Changing a minibinder against a bacterial acyl-CoA dehydrogenase domain

The starting design is a 64-residue minibinder with two helices. Its target is a bacterial acyl-CoA dehydrogenase/oxidase C-terminal domain-containing protein.

Target: MANFQNERLALAVMAHSVAALALEGSLRYAKSREAFGRTLAGFQVTRHKLADMATLVEVAREFNYRVAARMEAGKEAVKEVSMAKNFACQACDRVVYDAVQLHGGYGYAKEYLVERLYRDSRVLSIGGGTTEIMKEIIGKVAQF

Starting design: MSKLIRLLKELPDKFTDFLKALMEGYDEGVDPEDWRKKVEEAFEKFEVALNKVLNGEDEEEEKQ

Structure prediction before any mutation:
Amino acid sequence: MANFQNERLALAVMAHSVAALALEGSLRYAKSREAFGRTLAGFQVTRHKLADMATLVEVAREFNYRVAARMEAGKEAVKEVSMAKNFACQACDRVVYDAVQLHGGYGYAKEYLVERLYRDSRVLSIGGGTTEIMKEIIGKVAQF
Amino acid sequence: MSKLIRLLKELPDKFTDFLKALMEGYDEGVDPEDWRKKVEEAFEKFEVALNKVLNGEDEEEEKQ
Repeated sequence: MANFQNERLALAVMAHSVAALALEGSLRYAKSREAFGRTLAGFQVTRHKLADMATLVEVAREFNYRVAARMEAGKEAVKEVSMAKNFACQACDRVVYDAVQLHGGYGYAKEYLVERLYRDSRVLSIGGGTTEIMKEIIGKVAQF
Repeated sequence: MSKLIRLLKELPDKFTDFLKALMEGYDEGVDPEDWRKKVEEAFEKFEVALNKVLNGEDEEEEKQ
């Protein structure tokens, strides 16, 4: 049973790390992309979107590690681990979606593809993955 | 820092290293064999980190 809780929490941590990667790329893009003589970050609507994305990443990260601390303290954490996994995955989906929108649809395709591979590779997260499964994923990415 | 928390904090770095390696395949001038080797290397490191979390074992020594 502990292995299932460790697995679920690992999924939550991986989800917040994907969200953080998407936010990092969005920040770089918004600071360099110009429209109407300003970077995108110069517009209030963009700054508010980035702030919302950053909030989701931070809350997911902090909650994931709080749940880990609860498990380390020997406390029952089945509910908390499930909450962490669900929230981090939902936050990741929202952050990645917002990143794609900021890049003008599929202009942020690399991050969108990576998030999709993460979700489609649920076997990798649950079973630790195998080299063969990973080679199949590499092959799919190379076709893009 | 406790064992589980330490293992869980190492995991995102290895995972993001793997994802960044995958994304490099879309860069211009990338040699396909060099790219595949880099991705496989990053995945192996991620897999080790993930297995430590799943098994609750720290089978790989870390530099102090």

The binder's first helix runs from target E72 across a largely nonpolar surface, placing F15 against target M14 and V18, and L19 against target L21 and V114. In the following loop, D27 forms a salt bridge with target K110. The second helix returns past target I138 and M134 toward target N6 and E7.

All structures and outcomes here are computed predictions, with nothing measured in a lab. Each mutant is compared with the baseline, the best design so far. Residues belong to the binder unless marked as the target's.

Mutant 1. By the best estimate, does M23E/E40Q/F43I strengthen, weaken or preserve binding? Prediction: Weakens it greatly. The binder can no longer be placed reliably. In the baseline, M23 rests on target K110 and V114, F43 meets target T130 and M134, and E40 has no lasting contact. Charging one nonpolar contact and shrinking another may be the cost.

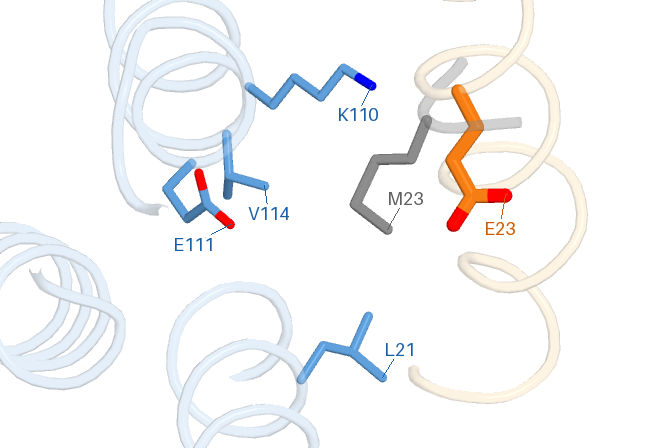
M23E near target L21, K110 and V114, with the old side chain gray, the new one orange and target residues blue. Here and below, any dashes link polar atoms that lie close in one sampled model; a bond that most other predictions lack is treated as absent in the text.

Mutant 2. Is I5T/L54M likely to improve, impair or maintain binding? Prediction: Likely improves. I5 sits against target A68, A69 and E72, which the smaller, polar threonine only grazes. M54 keeps leucine's contact with target E7. Elsewhere, L8 gains target V13, while L11 loses target M14 and M23 loses target K110. These contacts do not clearly explain the gain. Both changes enter the baseline.

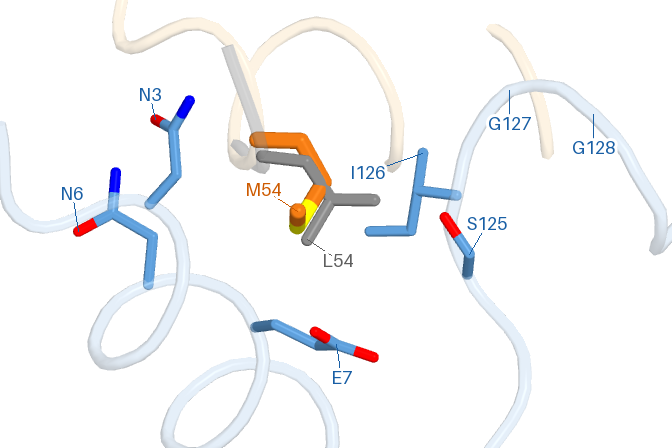
L54M near target N3, N6, E7 and I126.

Mutant 3. Is M1E expected to increase affinity? Prediction: No; little change is expected. Neither methionine nor glutamate settles on the target from this tip of the chain, and the baseline stays.

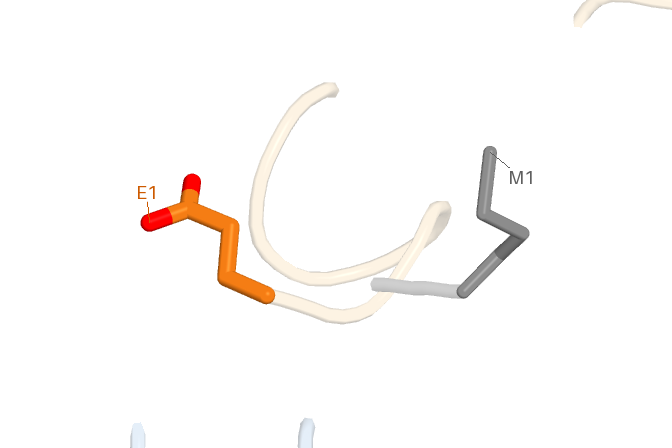
M1E, with the old binder laid onto the new pose and no target residue close enough to draw.

Mutant 4. Does L4Y/L8Y/M23Q strengthen the binder's hold? Prediction: No, modelled binding gets weaker. Y4 loses leucine's contact with target M71 and its backbone hydrogen bond to target E72. Y8 trades target L9, A10 and V13 for A68, while Q23 adds target L21 and K110. The tyrosines may be too bulky for the leucines' places.

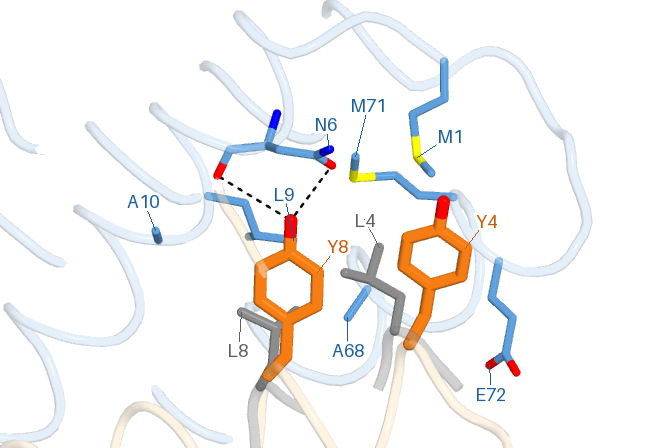
L4Y and L8Y near target L9, A10, A68, M71 and E72.

Mutant 5. Would S2D/F18L/K20E strengthen, weaken or preserve binding? Prediction: Weakens it sharply, by this estimate. D2 puts a negative charge beside target E72, and E20 gives up lysine's salt bridge to target E24. L18 only skims target M134, where phenylalanine makes fuller contact. Acids facing acids plausibly account for part of the loss.

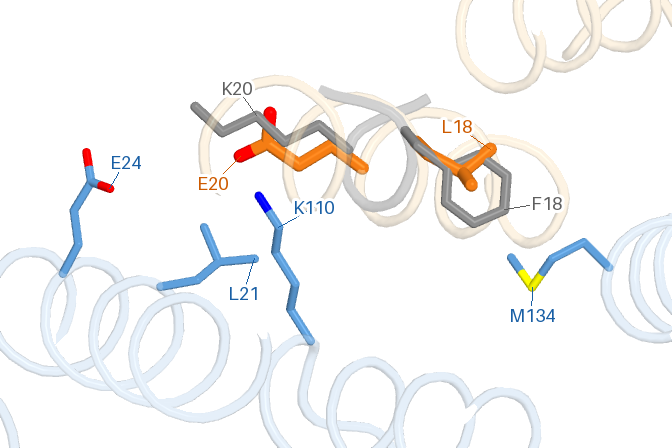
K20E and F18L near target L21, E24 and M134.

Mutant 6. Should F43H/M54Q improve, impair or maintain binding? Prediction: Likely impairs, by a lot. H43 keeps target M134 but loses target T130 and T131, while Q54 still lies against target E7. Both replacements are more polar and may be costlier to bury.

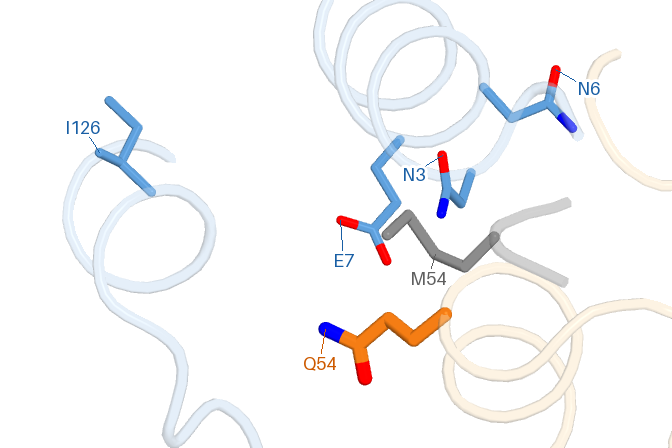
M54Q near target N3, N6, E7 and I126.

Mutant 7. Is higher affinity expected from F15Y/L19G? Prediction: No; a large decrease is expected. L19 fits against target L21, V114 and L117, whereas glycine hardly reaches target L21. The binder shifts, bringing Y15, F18 and M23 onto that leucine. These contacts apparently cannot replace the missing side chain, and glycine may also loosen the helix.

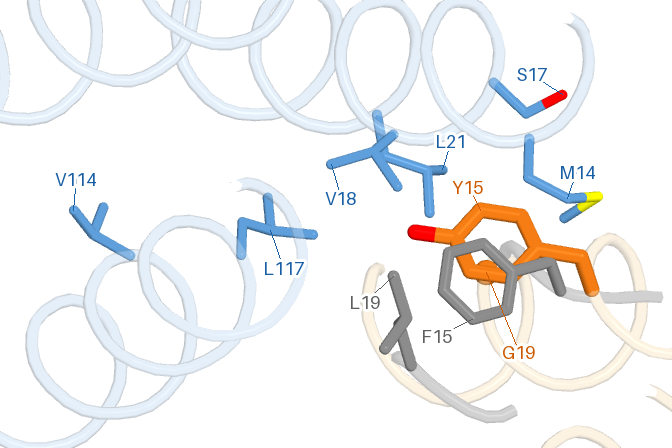
F15Y and L19G near target M14, V18, L21, V114 and L117.

Mutant 8. Does K9L/F15Q/N51W tighten the hold on the target? Prediction: No, computed binding weakens. L9 keeps lysine's contact with target Y65, and position 51 has no lasting contact either way. Q15 retains target M14 but loses target V18, so trading a ring for a polar amide on this nonpolar patch is the likeliest cause.

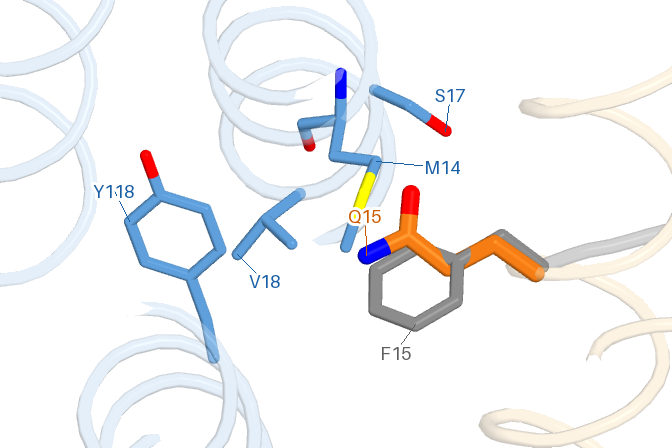
F15Q near target M14, S17, V18 and Y118.

Mutant 9. What is the best estimate for T5I/F15V: stronger, weaker or preserved binding? Prediction: Much weaker, by this estimate. No dependable bound arrangement emerges. Valine may be too short to span target M14 and V18 as F15 does, although the return from a lightly touching threonine to isoleucine could contribute.

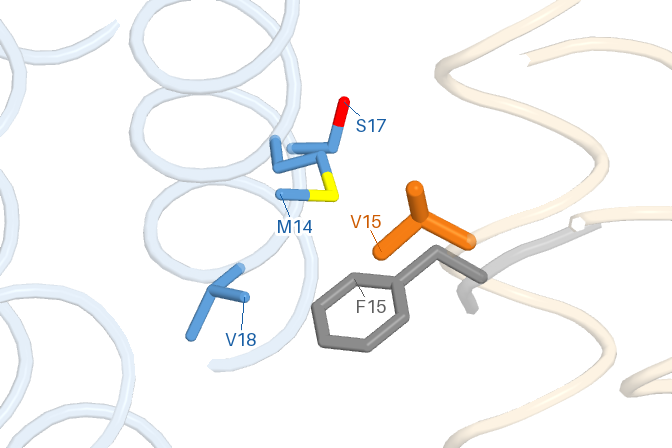
F15V near target M14, S17 and V18.

Mutant 10. Is P12H likely to improve, impair or maintain binding? Prediction: Likely improves, by a wide margin. Proline rests against target V13 and S17, whereas histidine both touches the serine and hydrogen-bonds to it. F15 also gains target S17, and L19 gains target V18. Giving the serine's hydroxyl a partner probably helps, as may removing a proline from mid-helix. P12H joins the baseline.

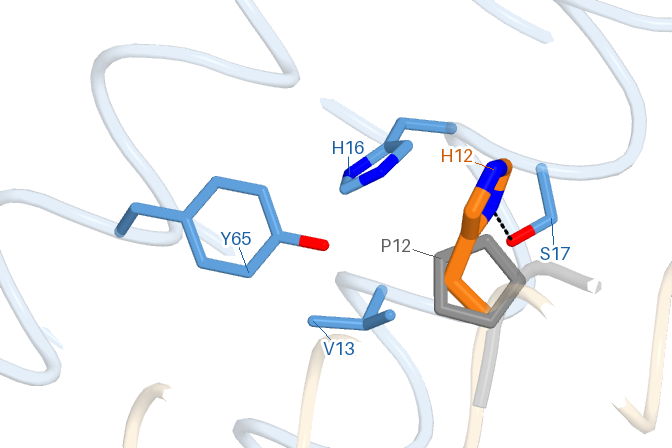
P12H near target V13, H16, S17 and Y65.

Mutant 11. Is K3R/Y26I expected to raise affinity? Prediction: No; about the same affinity is expected. Arginine, like lysine, only brushes target E72. I26 loses target V141 but keeps target K110 and L113, which suggests that a smaller nonpolar side chain suffices. Neither change is kept.

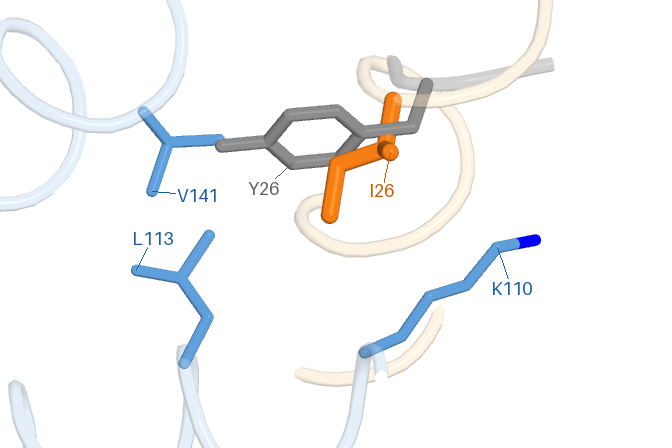
Y26I near target K110, L113 and V141.

Mutant 12. Does N55G strengthen the binder's grip? Prediction: No, modelled binding stays roughly where it is. Neither residue makes a sustained target contact, so there seems little to gain or lose. The baseline keeps N55.

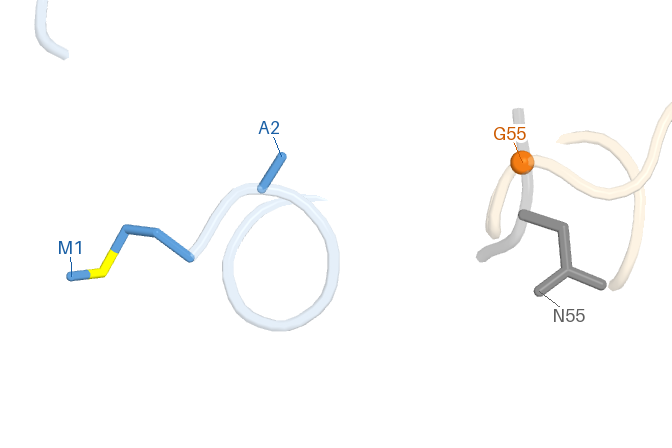
N55G near target M1 and A2.

Mutant 13. Would F18I/L19K/E47R strengthen, weaken or preserve binding? Prediction: Weakens it severely, by this estimate. The binder's placement becomes uncertain. In the baseline, F18 and E47 only graze target M134 and T131, respectively, but L19 nestles among target V18, L21 and V114. Burying lysine's charge there is the most plausible problem.

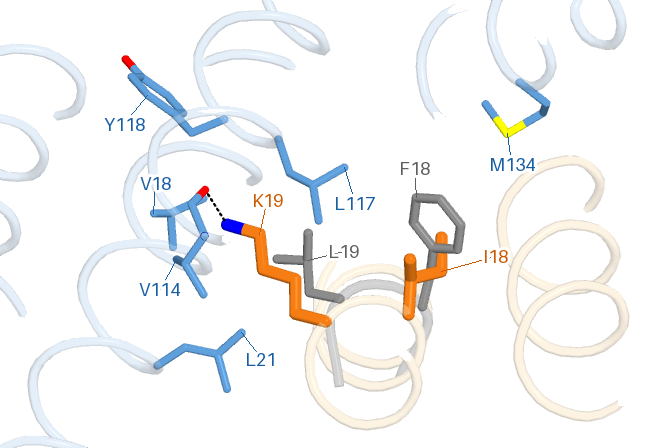
L19K and F18I near target V18, L21, V114 and M134.

Mutant 14. Should M54L improve, impair or maintain binding? Prediction: Likely maintains. Both side chains lie against target E7, and M54 stays. This reversal hints that I5T matters more in mutant 2, though the baseline now also carries H12.

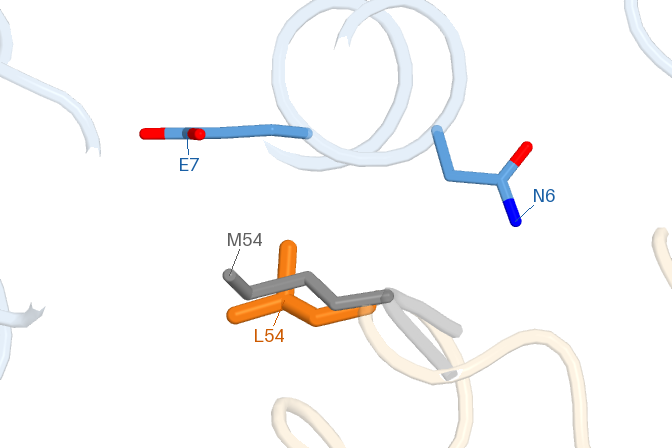
M54L near target N6 and E7.

Mutant 15. Is an affinity increase expected from Y26M/W35D? Prediction: No; little change is expected. M26 holds target K110 and L113 but loses target V141. D35 gives up tryptophan's contacts with target V141 and A142, while R36 picks up target F144. Either this edge contributes little or the new contact compensates. The baseline stands.

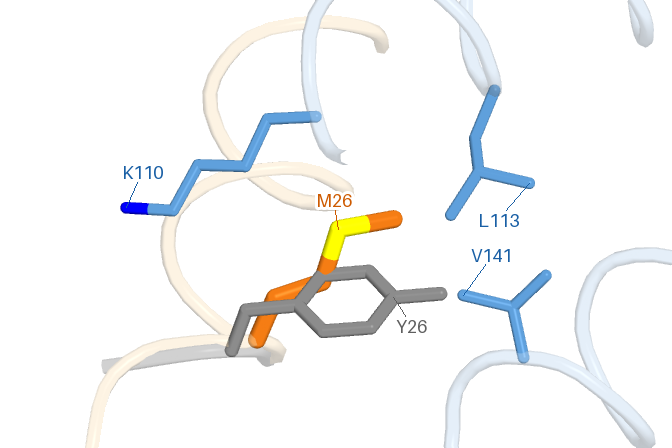
Y26M near target K110, L113 and V141.

Mutant 16. Does K9E make the binder hold on more strongly? Prediction: No, computed binding stays about level. Glutamate leans on target Y65 as lysine does, suggesting that this contact depends little on the sign of the charge. K9 remains.

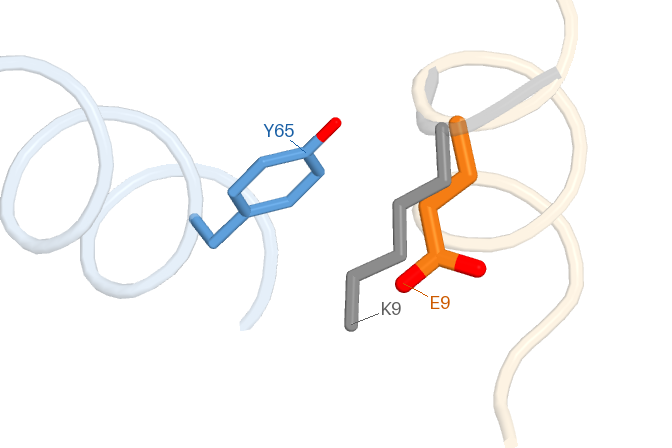
K9E beside target Y65.

Mutant 17. By the best estimate, does H12W strengthen, weaken or preserve binding? Prediction: Weakens it. Tryptophan spreads over target V13, H16 and S17, hydrogen-bonding to the histidine instead of the serine. Target S17 now bonds to T16 and loses its contact with F15. The smaller H12 ring seems to fit this spot better, despite touching less of it.

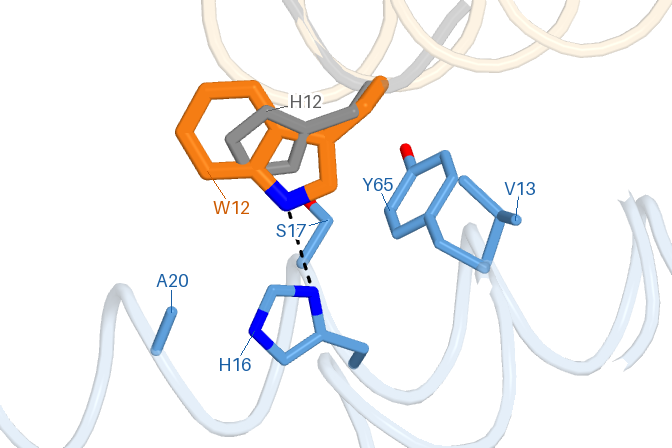
H12W near target V13, H16, S17 and A20.

Mutant 18. Is L4E/Y26W/V53H likely to improve, impair or maintain binding? Prediction: Likely impairs, and heavily. E4 loses target M71 and lies against the acidic target E72. W26 leaves target K110 and L113 for Y112, while M23 loses target K110 and V114 and the D27 salt bridge breaks. H53 gains target A10, apparently too little to offset disruption at both ends of the first helix.

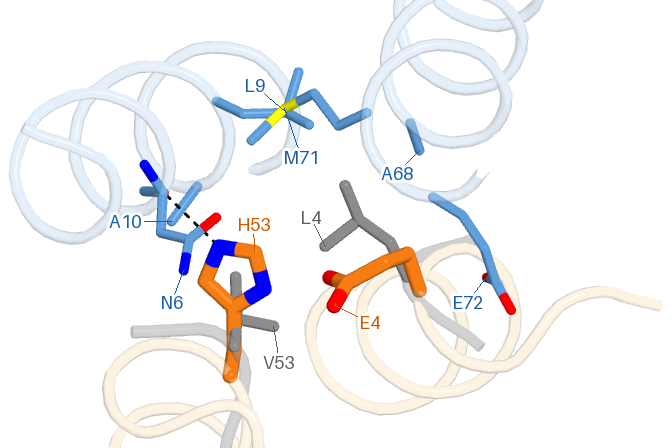
L4E and V53H near target N6, A10, M71 and E72.

Mutant 19. Does S2G/L50Y/G56W strengthen the binder's hold? Prediction: Yes, modelled binding strengthens. L50 only skims target A10 and T130, whereas tyrosine settles against target A10, M14 and I126. W56 reaches target M71 and E72 and hydrogen-bonds to target N6, where glycine has no lasting contact. G2 eases away from target E72 as T5 gains hydrogen bonds to it, and V53 loses its backbone bond to target N6. The new rings plausibly fill unused space, though no change is tested alone. All three are kept.

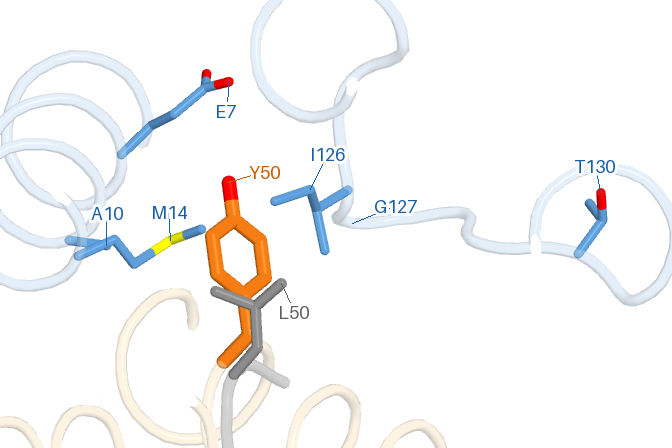
L50Y near target A10, M14, I126 and T130.

The best design overall is mutant 19, which carries S2G/I5T/P12H/L50Y/L54M/G56W. It is predicted to bind far better than the start, with a confidently modelled interface.

Final design: MGKLTRLLKELHDKFTDFLKALMEGYDEGVDPEDWRKKVEEAFEKFEVAYNKVMNWEDEEEEKQ

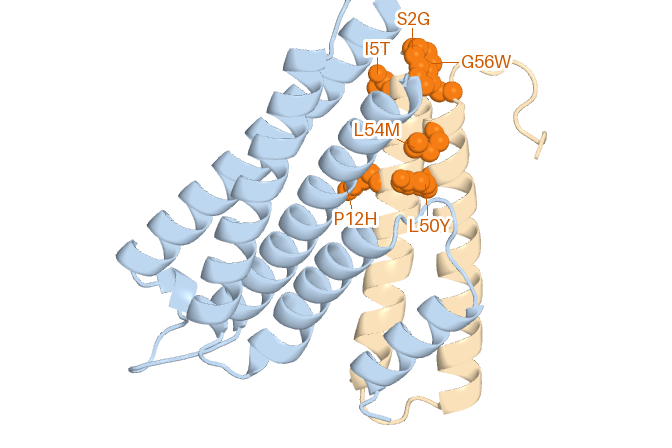
The final complex, with the target pale blue, the binder pale orange and side chains that differ from the start as orange spheres.

The predictions favor a nonpolar center on the first helix: phenylalanine at 15 over target M14 and V18, and leucine at 19 among target V18, L21 and V114. Beside it, they favor histidine at 12 bonding to target S17, the only gain traced to a single change. Evidence from combined changes supports leucines at 4 and 8, threonine at 5 near target E72, phenylalanine at 43 against target M134, and aromatic rings at 50 and 56. The best design also retains M23 against target V114 and the salt bridge from D27 to target K110.

Positions 1, 3, 9, 35 and 55 tolerate the replacements seen in the neutral mutants, 26 accepts isoleucine or methionine, and 54 takes leucine or methionine. The predictions argue against shrinking the central side chains or making them polar, putting proline or tryptophan at 12, and placing acids at 2, 4 or 20 near target E72 and E24. Apart from position 12, these cautions come from mutants with several changes, so each is an inference.